The target is a GGDEF domain-containing protein from Klebsiella pneumoniae.

Target sequence: LMTDESLRKAKKKKNTFCVLIIDLDNFKPINDNFGHSEGNEVLCNFADMLEDLSSSKSVVARLGGDEFGVLLPESTYKEAEEFLHKLRAGITSYNLNSQKKYNIDFSAGIIEYDEKIHTECSAIMQDADERMYEIKKGKR

Starting nanobody, numbered sequentially along its chain: DVQLQASGGGSVQAGGSLRLSCVASQNIIINYTIGWYRQVPGSQRERVALILAPYEIYAGSVEGRFTISRDNAKNSIYLQMNNLKPEDSAVYYCRARLTRTYWGQGTQVTVSS

Predicted structure:
Amino acid sequence: LMTDESLRKAKKKKNTFCVLIIDLDNFKPINDNFGHSEGNEVLCNFADMLEDLSSSKSVVARLGGDEFGVLLPESTYKEAEEFLHKLRAGITSYNLNSQKKYNIDFSAGIIEYDEKIHTECSAIMQDADERMYEIKKGKR
Amino acid sequence: DVQLQASGGGSVQAGGSLRLSCVASQNIIINYTIGWYRQVPGSQRERVALILAPYEIYAGSVEGRFTISRDNAKNSIYLQMNNLKPEDSAVYYCRARLTRTYWGQGTQVTVSS
């Protein structure tokens, strides 16, 4: 729904935008070894990191258990990569300083809007999911 | 157990400047995500600026006018606010976050036209 509005805006202004699909790696073992309360804290901390990096025009949404979506309006692929670099810096700092007995990590897919391919919002989200899957598969 | 003490608020004419300070009770600001938020009555608290080393992130409405900085030796963070506008009037809060979030008590900034 919000992606649909951004698509209409982008076409009118000839602006591009990006969608990120982000998944926490190995989240289930954190729940299993440290409990659901610890897992919820991880989810909240990760959401806070995403919101810290986001502008007022960005949309951060939890899509399911350990998956998050980020809409970056008026952004290029390179700017979406910069977002992920900052997120990586946040994760690195968290892991080094939290004194937790586990590390957190994530996998992400980036899709820059392409009017020739993304005729509907669902096509954008599917493309982002496919790229995240390939990255996550390479980490196995 | 981290305490944050904010200061430096006050009243100023539009176009003026103020410098906010926030002192942490412990030497934590090196490793935390630290920053400034503001809130006007009836609105939600909004991010003004934060440091996520090596990055500084600003709200669009203050970019170019406000500068966040820190002094690790003094466990302090600062917000230099230049070219202040009436829309900048708010209670300003400092925040430090790692696994938990800590807030200062806030300091009032009032910008008159």
């Amino acid at each position: 729904l919000m992606t649909d509005e951004s698509l209409r805006k982008a076409k009118k202004k000839k602006n591009t935008f990006c969608v990120l699909i982000i998944d926490l790696d190995n989240f289930k073992p954190i729940n299993d070894n440290f409990g659901h309360s610890e897992g919820n804290e991880v989810l909240c901390n990760f959401a806070d990191m995403l919101e810290d990096l986001s502008s007022s025009k960005s949309v951060v949404a939890r899509l399911g258990g350990d998956e998050f979506g980020v809409l970056l309006p008026e952004s290029t692929y390179k700017e979406a990569e910069e977002f992920l670099h900052k997120l990586r810096a946040g994760i690195t700092s968290y892991n080094l300083n939290s004194q937790k007995k586990y590390n957190i990590d994530f996998s992400a897919g980036i899709i820059e809007y392409d009017e020739k391919i993304h005729t509907e919002c669902s096509a954008i989200m599917q493309d982002a999911d496919e790229r995240m899957y390939e990255i996550k598969k390479g980490k196995r | 157990d981290v305490q944050l003490q904010a200061s430096g608020g006050g009243s100023v004419q539009a176009g003026g400047s103020l410098r906010l300070s926030c002192v942490a009770s412990q030497n934590i600001i090196i490793n935390y995500t630290i920053g400034w938020y503001r809130q006007v009555p009836g609105s939600q608290r909004e991010r003004v600026a934060l440091i996520l080393a090596p990055y500084e992130i600003y709200a669009g409405s203050v970019e170019g006018r406000f500068t966040i900085s820190r002094d690790n030796a003094k466990n302090s963070i600062y917000l230099q606010m230049n070219n202040l506008k009436p829309e900048d009037s708010a209670v300003y809060y400092c925040r430090a976050r790692l696994t938990r979030t800590y807030w200062g008590q806030g300091t009032q900034v009032t910008v008159s036209s």

All structures and changes in binding described here come from prediction, not measurement.

Q: What does Tyr55Phe + Ile57Val do in the binder's CDR2?

A: The candidate is predicted to bind worse than its parent, the starting nanobody, which is retained. Phe55 keeps tyrosine's contacts with target Lys86 and Ala89 and adds His85, while the shorter Val57 loses a faint contact with target Leu53. Either the missing hydroxyl or the reduced reach could be responsible.

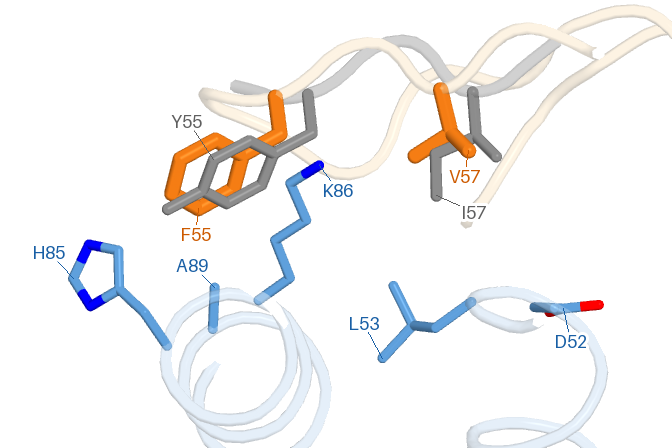
Tyr55Phe + Ile57Val, with old side chains gray, new ones orange, and target Asp52, Leu53, His85, Lys86 and Ala89 blue. Throughout, dashed lines are the polar contacts of just the one model drawn; some don't hold up in repeat predictions, and the text doesn't count them.

Q: How does Ile57Leu fare alone?

A: Predicted binding is essentially unchanged, and the parent stays. Isoleucine only grazes target Asp52 and Leu53, whereas leucine rests against Leu53 and Lys86. Binder Arg47, however, loses its hydrogen bond to the backbone of target Ser54, which may cancel the gain.

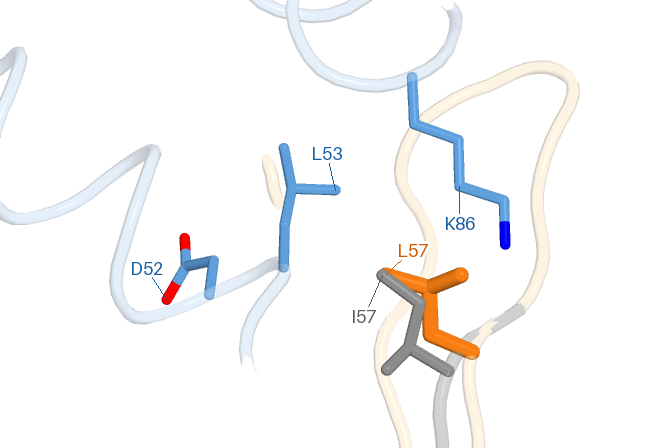
Ile57Leu beside target Asp52, Leu53 and Lys86.

Q: What about Thr33Lys + Leu50Asp, in CDR1 and CDR2?

A: By the model, this candidate is far less likely to bind. Both original residues meet target Asp52, Thr33 only lightly, but the mutant cannot be placed reliably. Asp50 would put one negative charge beside another, a plausible cause, though Lys33 may contribute.

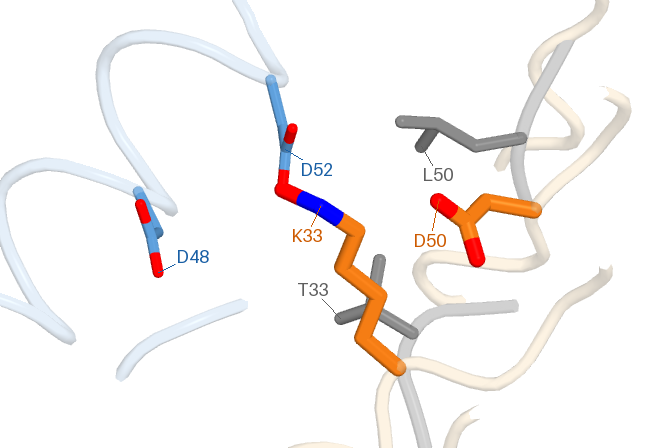
Thr33Lys + Leu50Asp near target Asp48 and Asp52.

Q: What is the effect of Ile34Thr in CDR1?

A: It is predicted to bind about as well as the parent and is not adopted. Neither residue makes lasting contact with the target, which may explain why the more polar side chain matters so little.

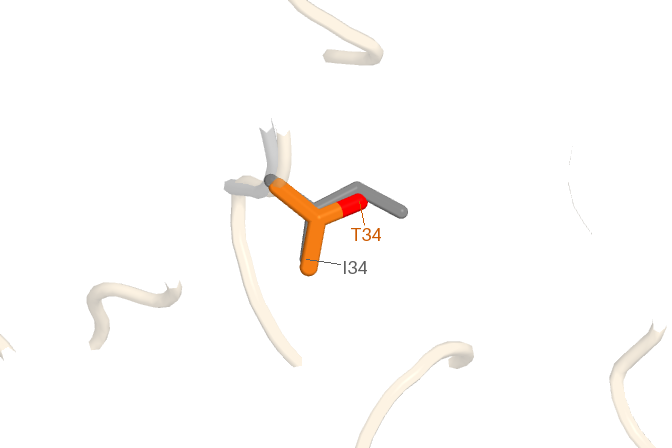
Ile34Thr, with no target residue close enough to draw.

Q: How does Thr33Ile + Leu50Tyr + Ala53Tyr + Tyr55Ile compare?

A: It is predicted to bind far worse, and no dependable complex emerges. In the parent, Thr33 and Leu50 lie by target Asp52, Ala53 brushes target Ala89, and Tyr55 covers target Lys86 and Ala89. The new tyrosines might crowd this surface while Ile55 gives up the ring's packing.

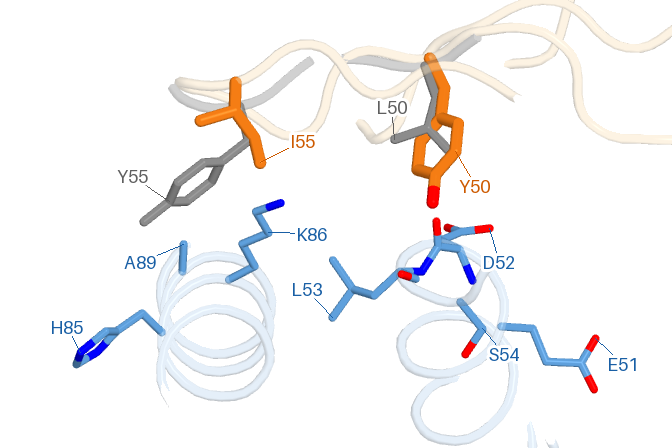
Tyr55Ile and Leu50Tyr laid onto the parent's pose, near target Asp52, Leu53, Lys86 and Ala89.

Q: And Thr33Asp + Leu50Phe + Tyr55Lys + Arg97Thr, spanning all three CDRs?

A: The model finds binding much less likely and gives no trustworthy placement. Thr97 cannot make arginine's salt bridge to target Asp52. Asp33 would also bring a like charge toward that aspartate, as would Lys55 toward target Lys86, so mismatched charges are a reasonable suspicion.

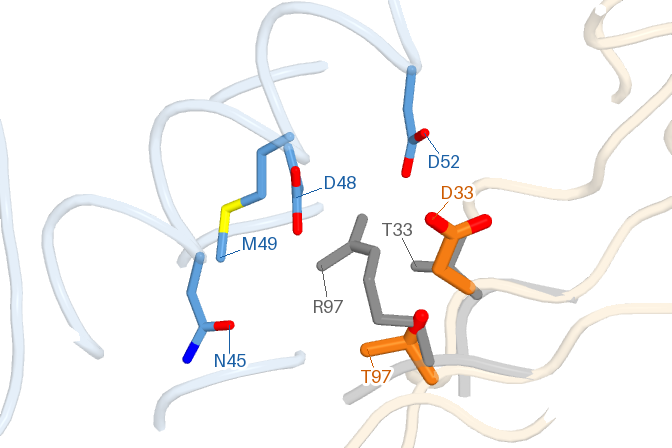
Arg97Thr and Thr33Asp laid onto the parent's pose, with target Asn45, Asp48, Met49 and Asp52.

Q: What happens with Asn31Asp + Leu50Val + Tyr55Ser + Leu98Phe?

A: Predicted binding falls steeply, and the bound arrangement is uncertain. Valine and serine shorten side chains that reached target Asp52, Lys86 and Ala89. Asp31 adds charge by target Asn97, and Phe98 adds bulk where leucine fitted against target Tyr94, Asn97 and Ser98. No single mutation can be blamed.

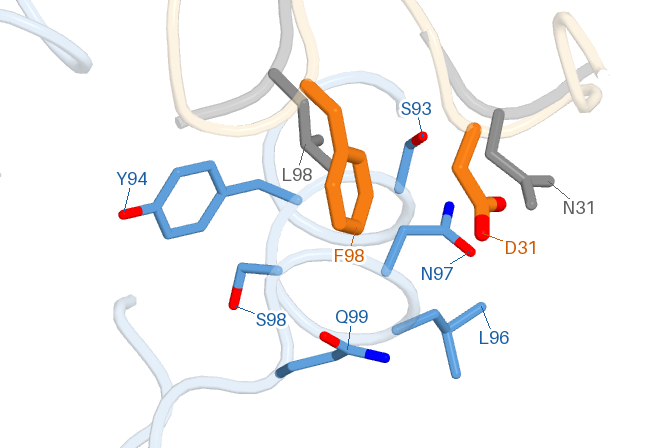
Leu98Phe and Asn31Asp laid onto the parent's pose, near target Ser93, Tyr94, Asn97 and Ser98.

Q: Where does Asn31Ser + Leu52Tyr + Arg97Lys + Leu98Met lead?

A: This candidate is far less likely to bind, by the model. The mutations alter contacts with target Asn97, Gly90, the Asp48 and Asp52 pair, and the Tyr94 patch, respectively. Without a reliable structure, the contacts cannot show which change matters.

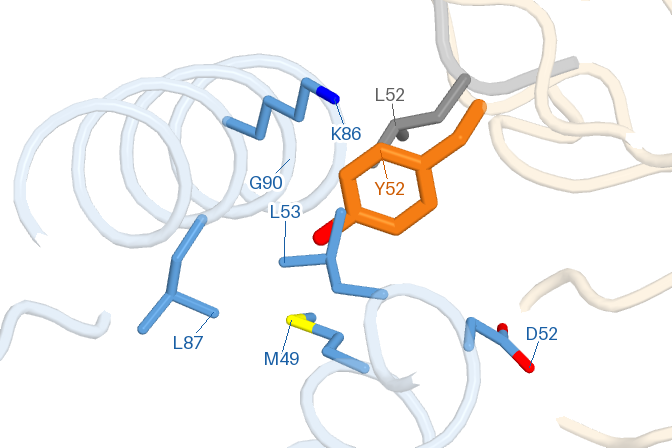
Leu52Tyr among target Met49, Asp52, Leu53, Lys86, Leu87 and Gly90.

Q: What does Thr33Ala + Arg97Lys do?

A: It is predicted to bind better and becomes the parent. In CDR3, Arg97 leaned on target Asp48 and formed a salt bridge with Asp52. Lys97 moves that bridge to Asp48 and adds a hydrogen bond to target Asn45. Ala33, like threonine, only skims target Asp52.

CDR1 contacts shift too: Ile30 replaces Asn31 against target Asn97, adding a backbone hydrogen bond, and Tyr32 settles on target Met49. The smaller side chains may let the loops seat more closely, but their contributions are not separated.

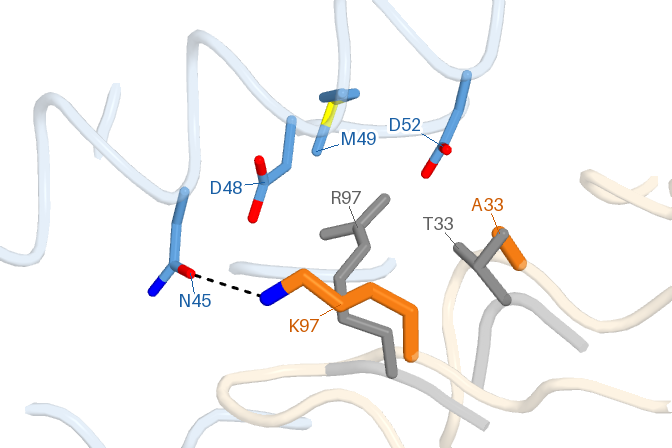
Thr33Ala + Arg97Lys with target Asn45, Asp48, Met49 and Asp52.

Q: How does this parent respond to Ile30Phe + Leu50Pro + Leu52Lys + Leu98Ile?

A: The candidate is predicted to bind much worse, with no convincing placement. Lys52 would put a charge where leucine met target Leu53, Ala89 and Gly90, and Pro50 could distort the binder's backbone beside target Asp52. The other mutations reshape side chains that touched target Asn97.

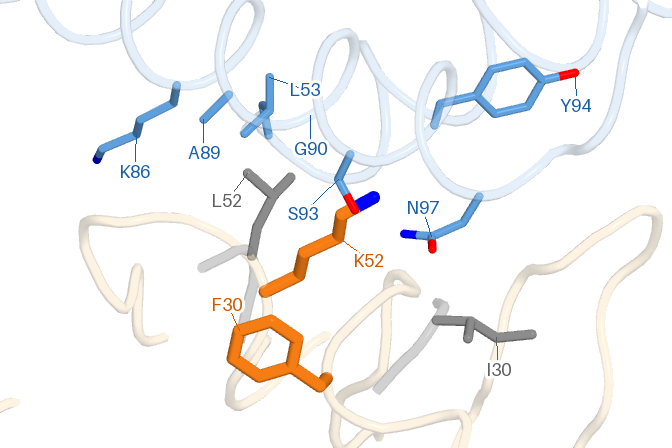
Leu52Lys and Ile30Phe laid onto the parent's pose, near target Leu53, Ala89, Gly90 and Asn97.

Q: What about Leu50Arg + Tyr55Phe + Ile57Gln + Arg95Lys?

A: Binding becomes far less likely in the model, and the geometry is unresolved. In the parent, Leu50 presses on target Asp52 and Arg95 forms a salt bridge with it. Replacing both may upset that fit despite the added positive charge, although the mutations near target Lys86 could also matter.

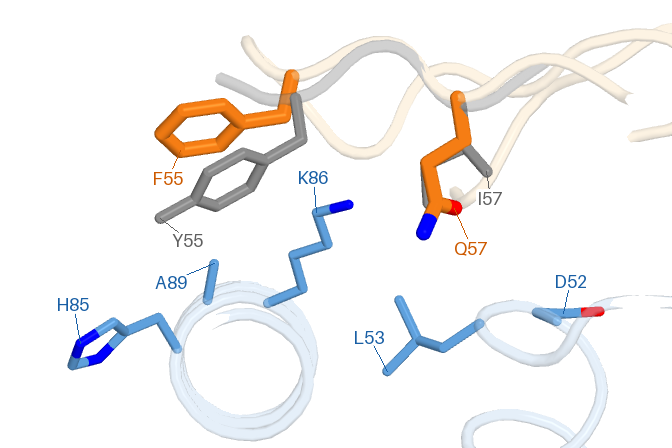
Tyr55Phe and Ile57Gln laid onto the parent's pose, with target Asp52, Leu53, His85, Lys86 and Ala89.

Q: What does Leu50Gln do by itself?

A: It is predicted to bind far worse. Glutamine gains a hydrogen bond to the backbone of target Asp52 but gives up leucine's packing there. A polar group must shed water to enter an interface, and the new bond probably does not repay that cost and the lost fit.

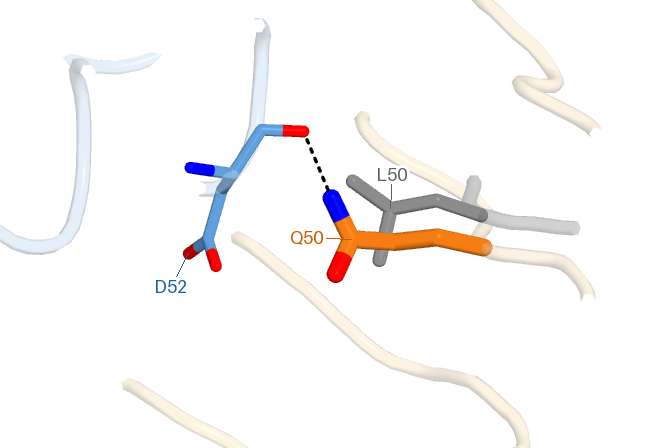
Leu50Gln beside target Asp52.

Q: How does Asn31Phe in CDR1 fare?

A: By the model, it is more likely to bind, so it is carried forward as the parent. Both asparagine and phenylalanine make only glancing contact with target Ser93, so the contacts do not explain the gain.

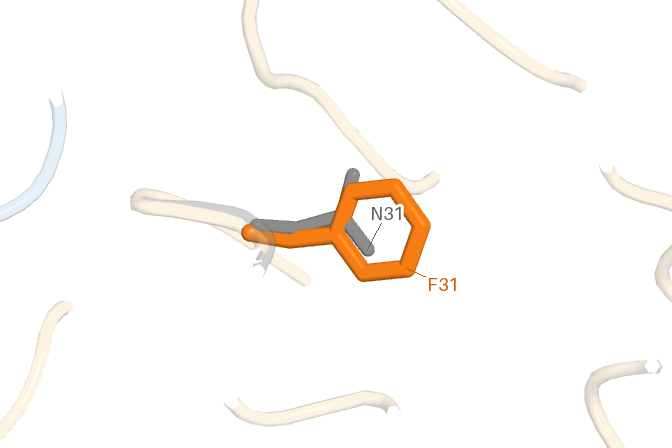
Asn31Phe, with no target residue near enough to draw.

Q: What comes of Ile57Leu + Thr99Val?

A: Predicted binding holds roughly level, and the parent is retained. Leu57 keeps the contact with target Leu53 and adds Lys86. In CDR3, Val99 keeps threonine's contacts with target Tyr94 and Ser98, adds Lys100, and hydrogen bonds through its backbone to target Asn45. These extra contacts bring no clear benefit.

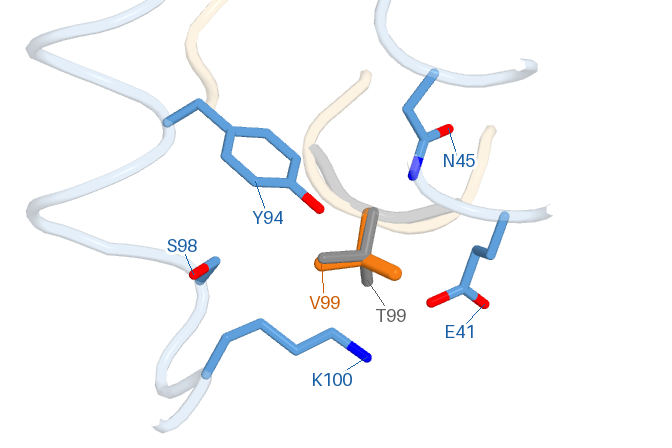
Thr99Val with target Glu41, Asn45, Tyr94, Ser98 and Lys100.

Q: And Leu52Phe + Pro54Gly + Ile57Leu + Thr99Val?

A: This candidate is predicted to bind better and takes over as parent. Binder Leu52 touched target Leu53, Ala89 and Gly90, while the broader Phe52 spans Met49, Asp52, Leu53 and Gly90 across the helices. Leu57 stays on target Leu53, and Val99 repeats its contacts from the previous candidate. Binder Ala53 replaces Tyr55 against target Ala89, and Tyr32 loses a hydrogen bond to target Asp52.

Since Ile57Leu + Thr99Val made little difference, the gain probably involves Phe52, Gly54 or both. Position 54 has no persistent target contact before or after, but glycine could let the loop adjust around the ring.

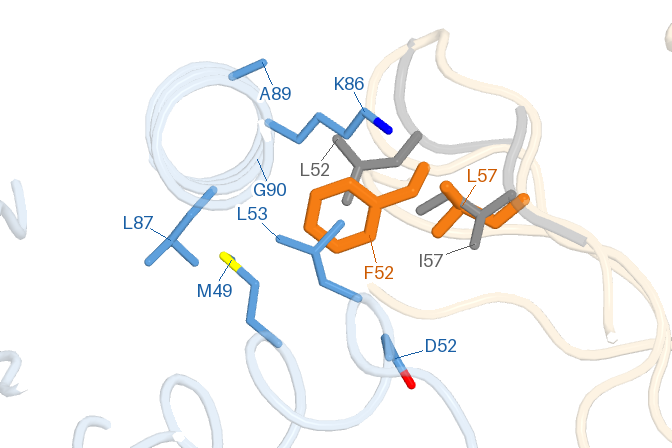
Leu52Phe and Ile57Leu near target Met49, Asp52, Leu53, Lys86 and Gly90.

Q: What is the effect of Tyr32Phe + Leu57Arg?

A: The model makes this candidate much less likely to bind. Phe32 preserves tyrosine's contacts with target Met49 and Tyr94. Arg57 still lies on target Leu53 and gains hydrogen bonds to the backbone of Asp52 and Leu53, but brings positive charge close to target Lys86. Repulsion is a plausible cause, though the lost Tyr32 hydroxyl may count too.

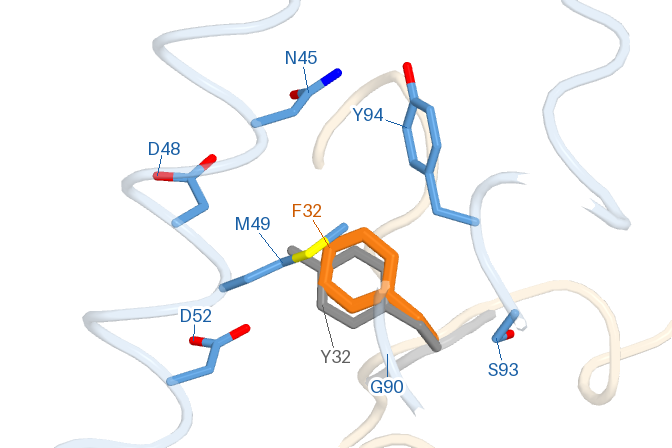
Tyr32Phe near target Asp48, Met49, Asp52 and Tyr94.

Q: What does the opposite charge, Leu57Asp, do?

A: It is predicted to bind far worse, and the complex cannot be modelled with confidence. Aspartate might seem a partner for target Lys86, but it removes a nonpolar contact with target Leu53 and could be repelled by target Asp52. This position appears to prefer a hydrophobic side chain.

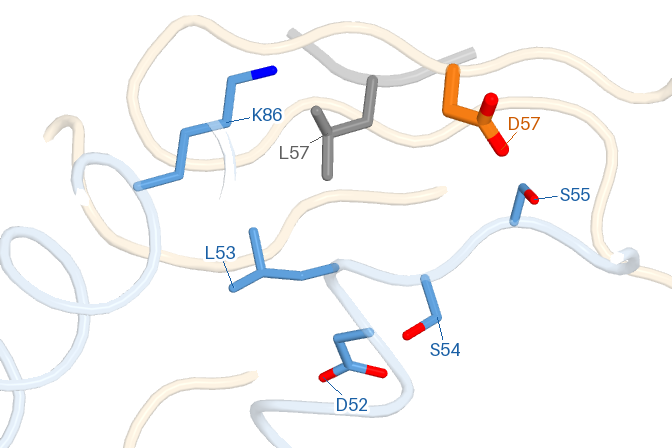
Leu57Asp with target Asp52, Leu53, Ser54, Ser55 and Lys86.

Q: How does Ile30Leu + Ala53Arg + Leu57Phe + Leu98Val compare?

A: Binding is predicted to be much worse, with no reliable placement, so the parent stands. Arg53 and Phe57 add bulk where smaller residues met target Ala89 and Leu53, while Leu30 and Val98 reshape the contacts around target Asn97. Crowding and lost packing are both possible.

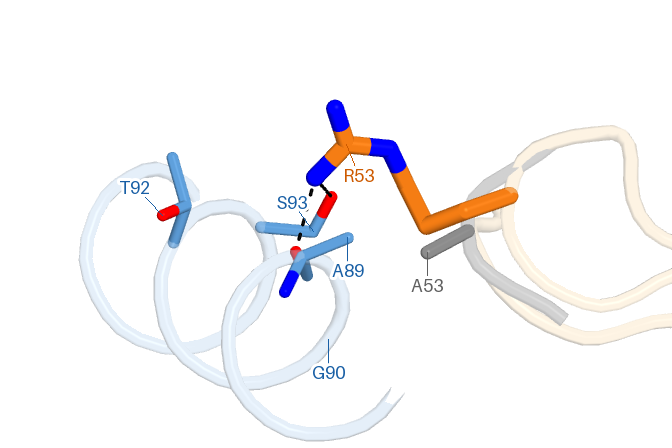
Ala53Arg beside target Ala89, Gly90, Thr92 and Ser93.

Q: Which design is best overall?

A: It carries Asn31Phe + Thr33Ala + Leu52Phe + Pro54Gly + Ile57Leu + Arg97Lys + Thr99Val. It is predicted to bind far better than the starting nanobody, and its interface is modelled with confidence.

Its sequence: DVQLQASGGGSVQAGGSLRLSCVASQNIIIFYAIGWYRQVPGSQRERVALIFAGYELYAGSVEGRFTISRDNAKNSIYLQMNNLKPEDSAVYYCRAKLVRTYWGQGTQVTVSS

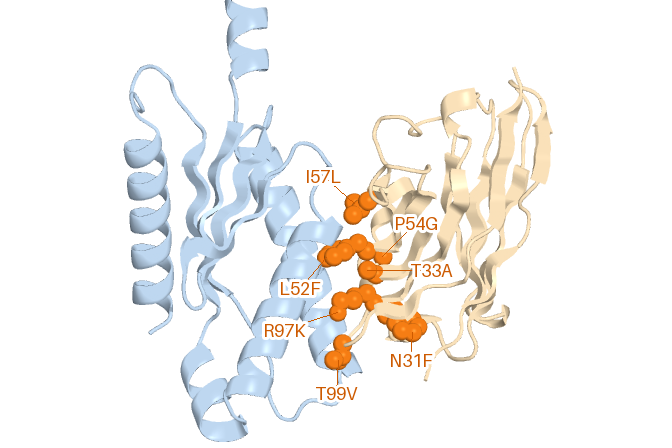
The whole final complex, with the target pale blue, the binder pale orange, and side chains that differ from the start as orange spheres.

Q: What does this target want from a binder?

A: The predictions favor well-placed polar partners for the target's acidic helix. Binder Arg95 forms a salt bridge with target Asp52, and Lys97 engages target Asp48 and Asn45. From the framework, Tyr37 hydrogen bonds to target Asp52, and Arg47 to the backbone of target Asp52 and Ser54.

Around these, they favor hydrophobic and aromatic side chains. In CDR2, that means Leu50 against target Asp52, Phe52 across target Met49, Leu53 and Gly90, and leucine or isoleucine at 57 on target Leu53. A small Ala53 meets target Ala89, while Tyr55 rests on target Lys86 and hydrogen bonds to His85. In the other loops, Ile30, Tyr32, Leu98 and Val99 cover the target's Tyr94, Asn97 and Ser98 patch. Phe31 is also favored, for reasons the contacts leave open.

The predictions argue most directly against glutamine at binder position 50 and aspartate at 57. Combined mutations also suggest avoiding other replacements for Leu50, positive charge near target Lys86, and bulky residues at binder position 53. Extra hydrogen bonds are not expected to help when they cost nonpolar packing or bring like charges together.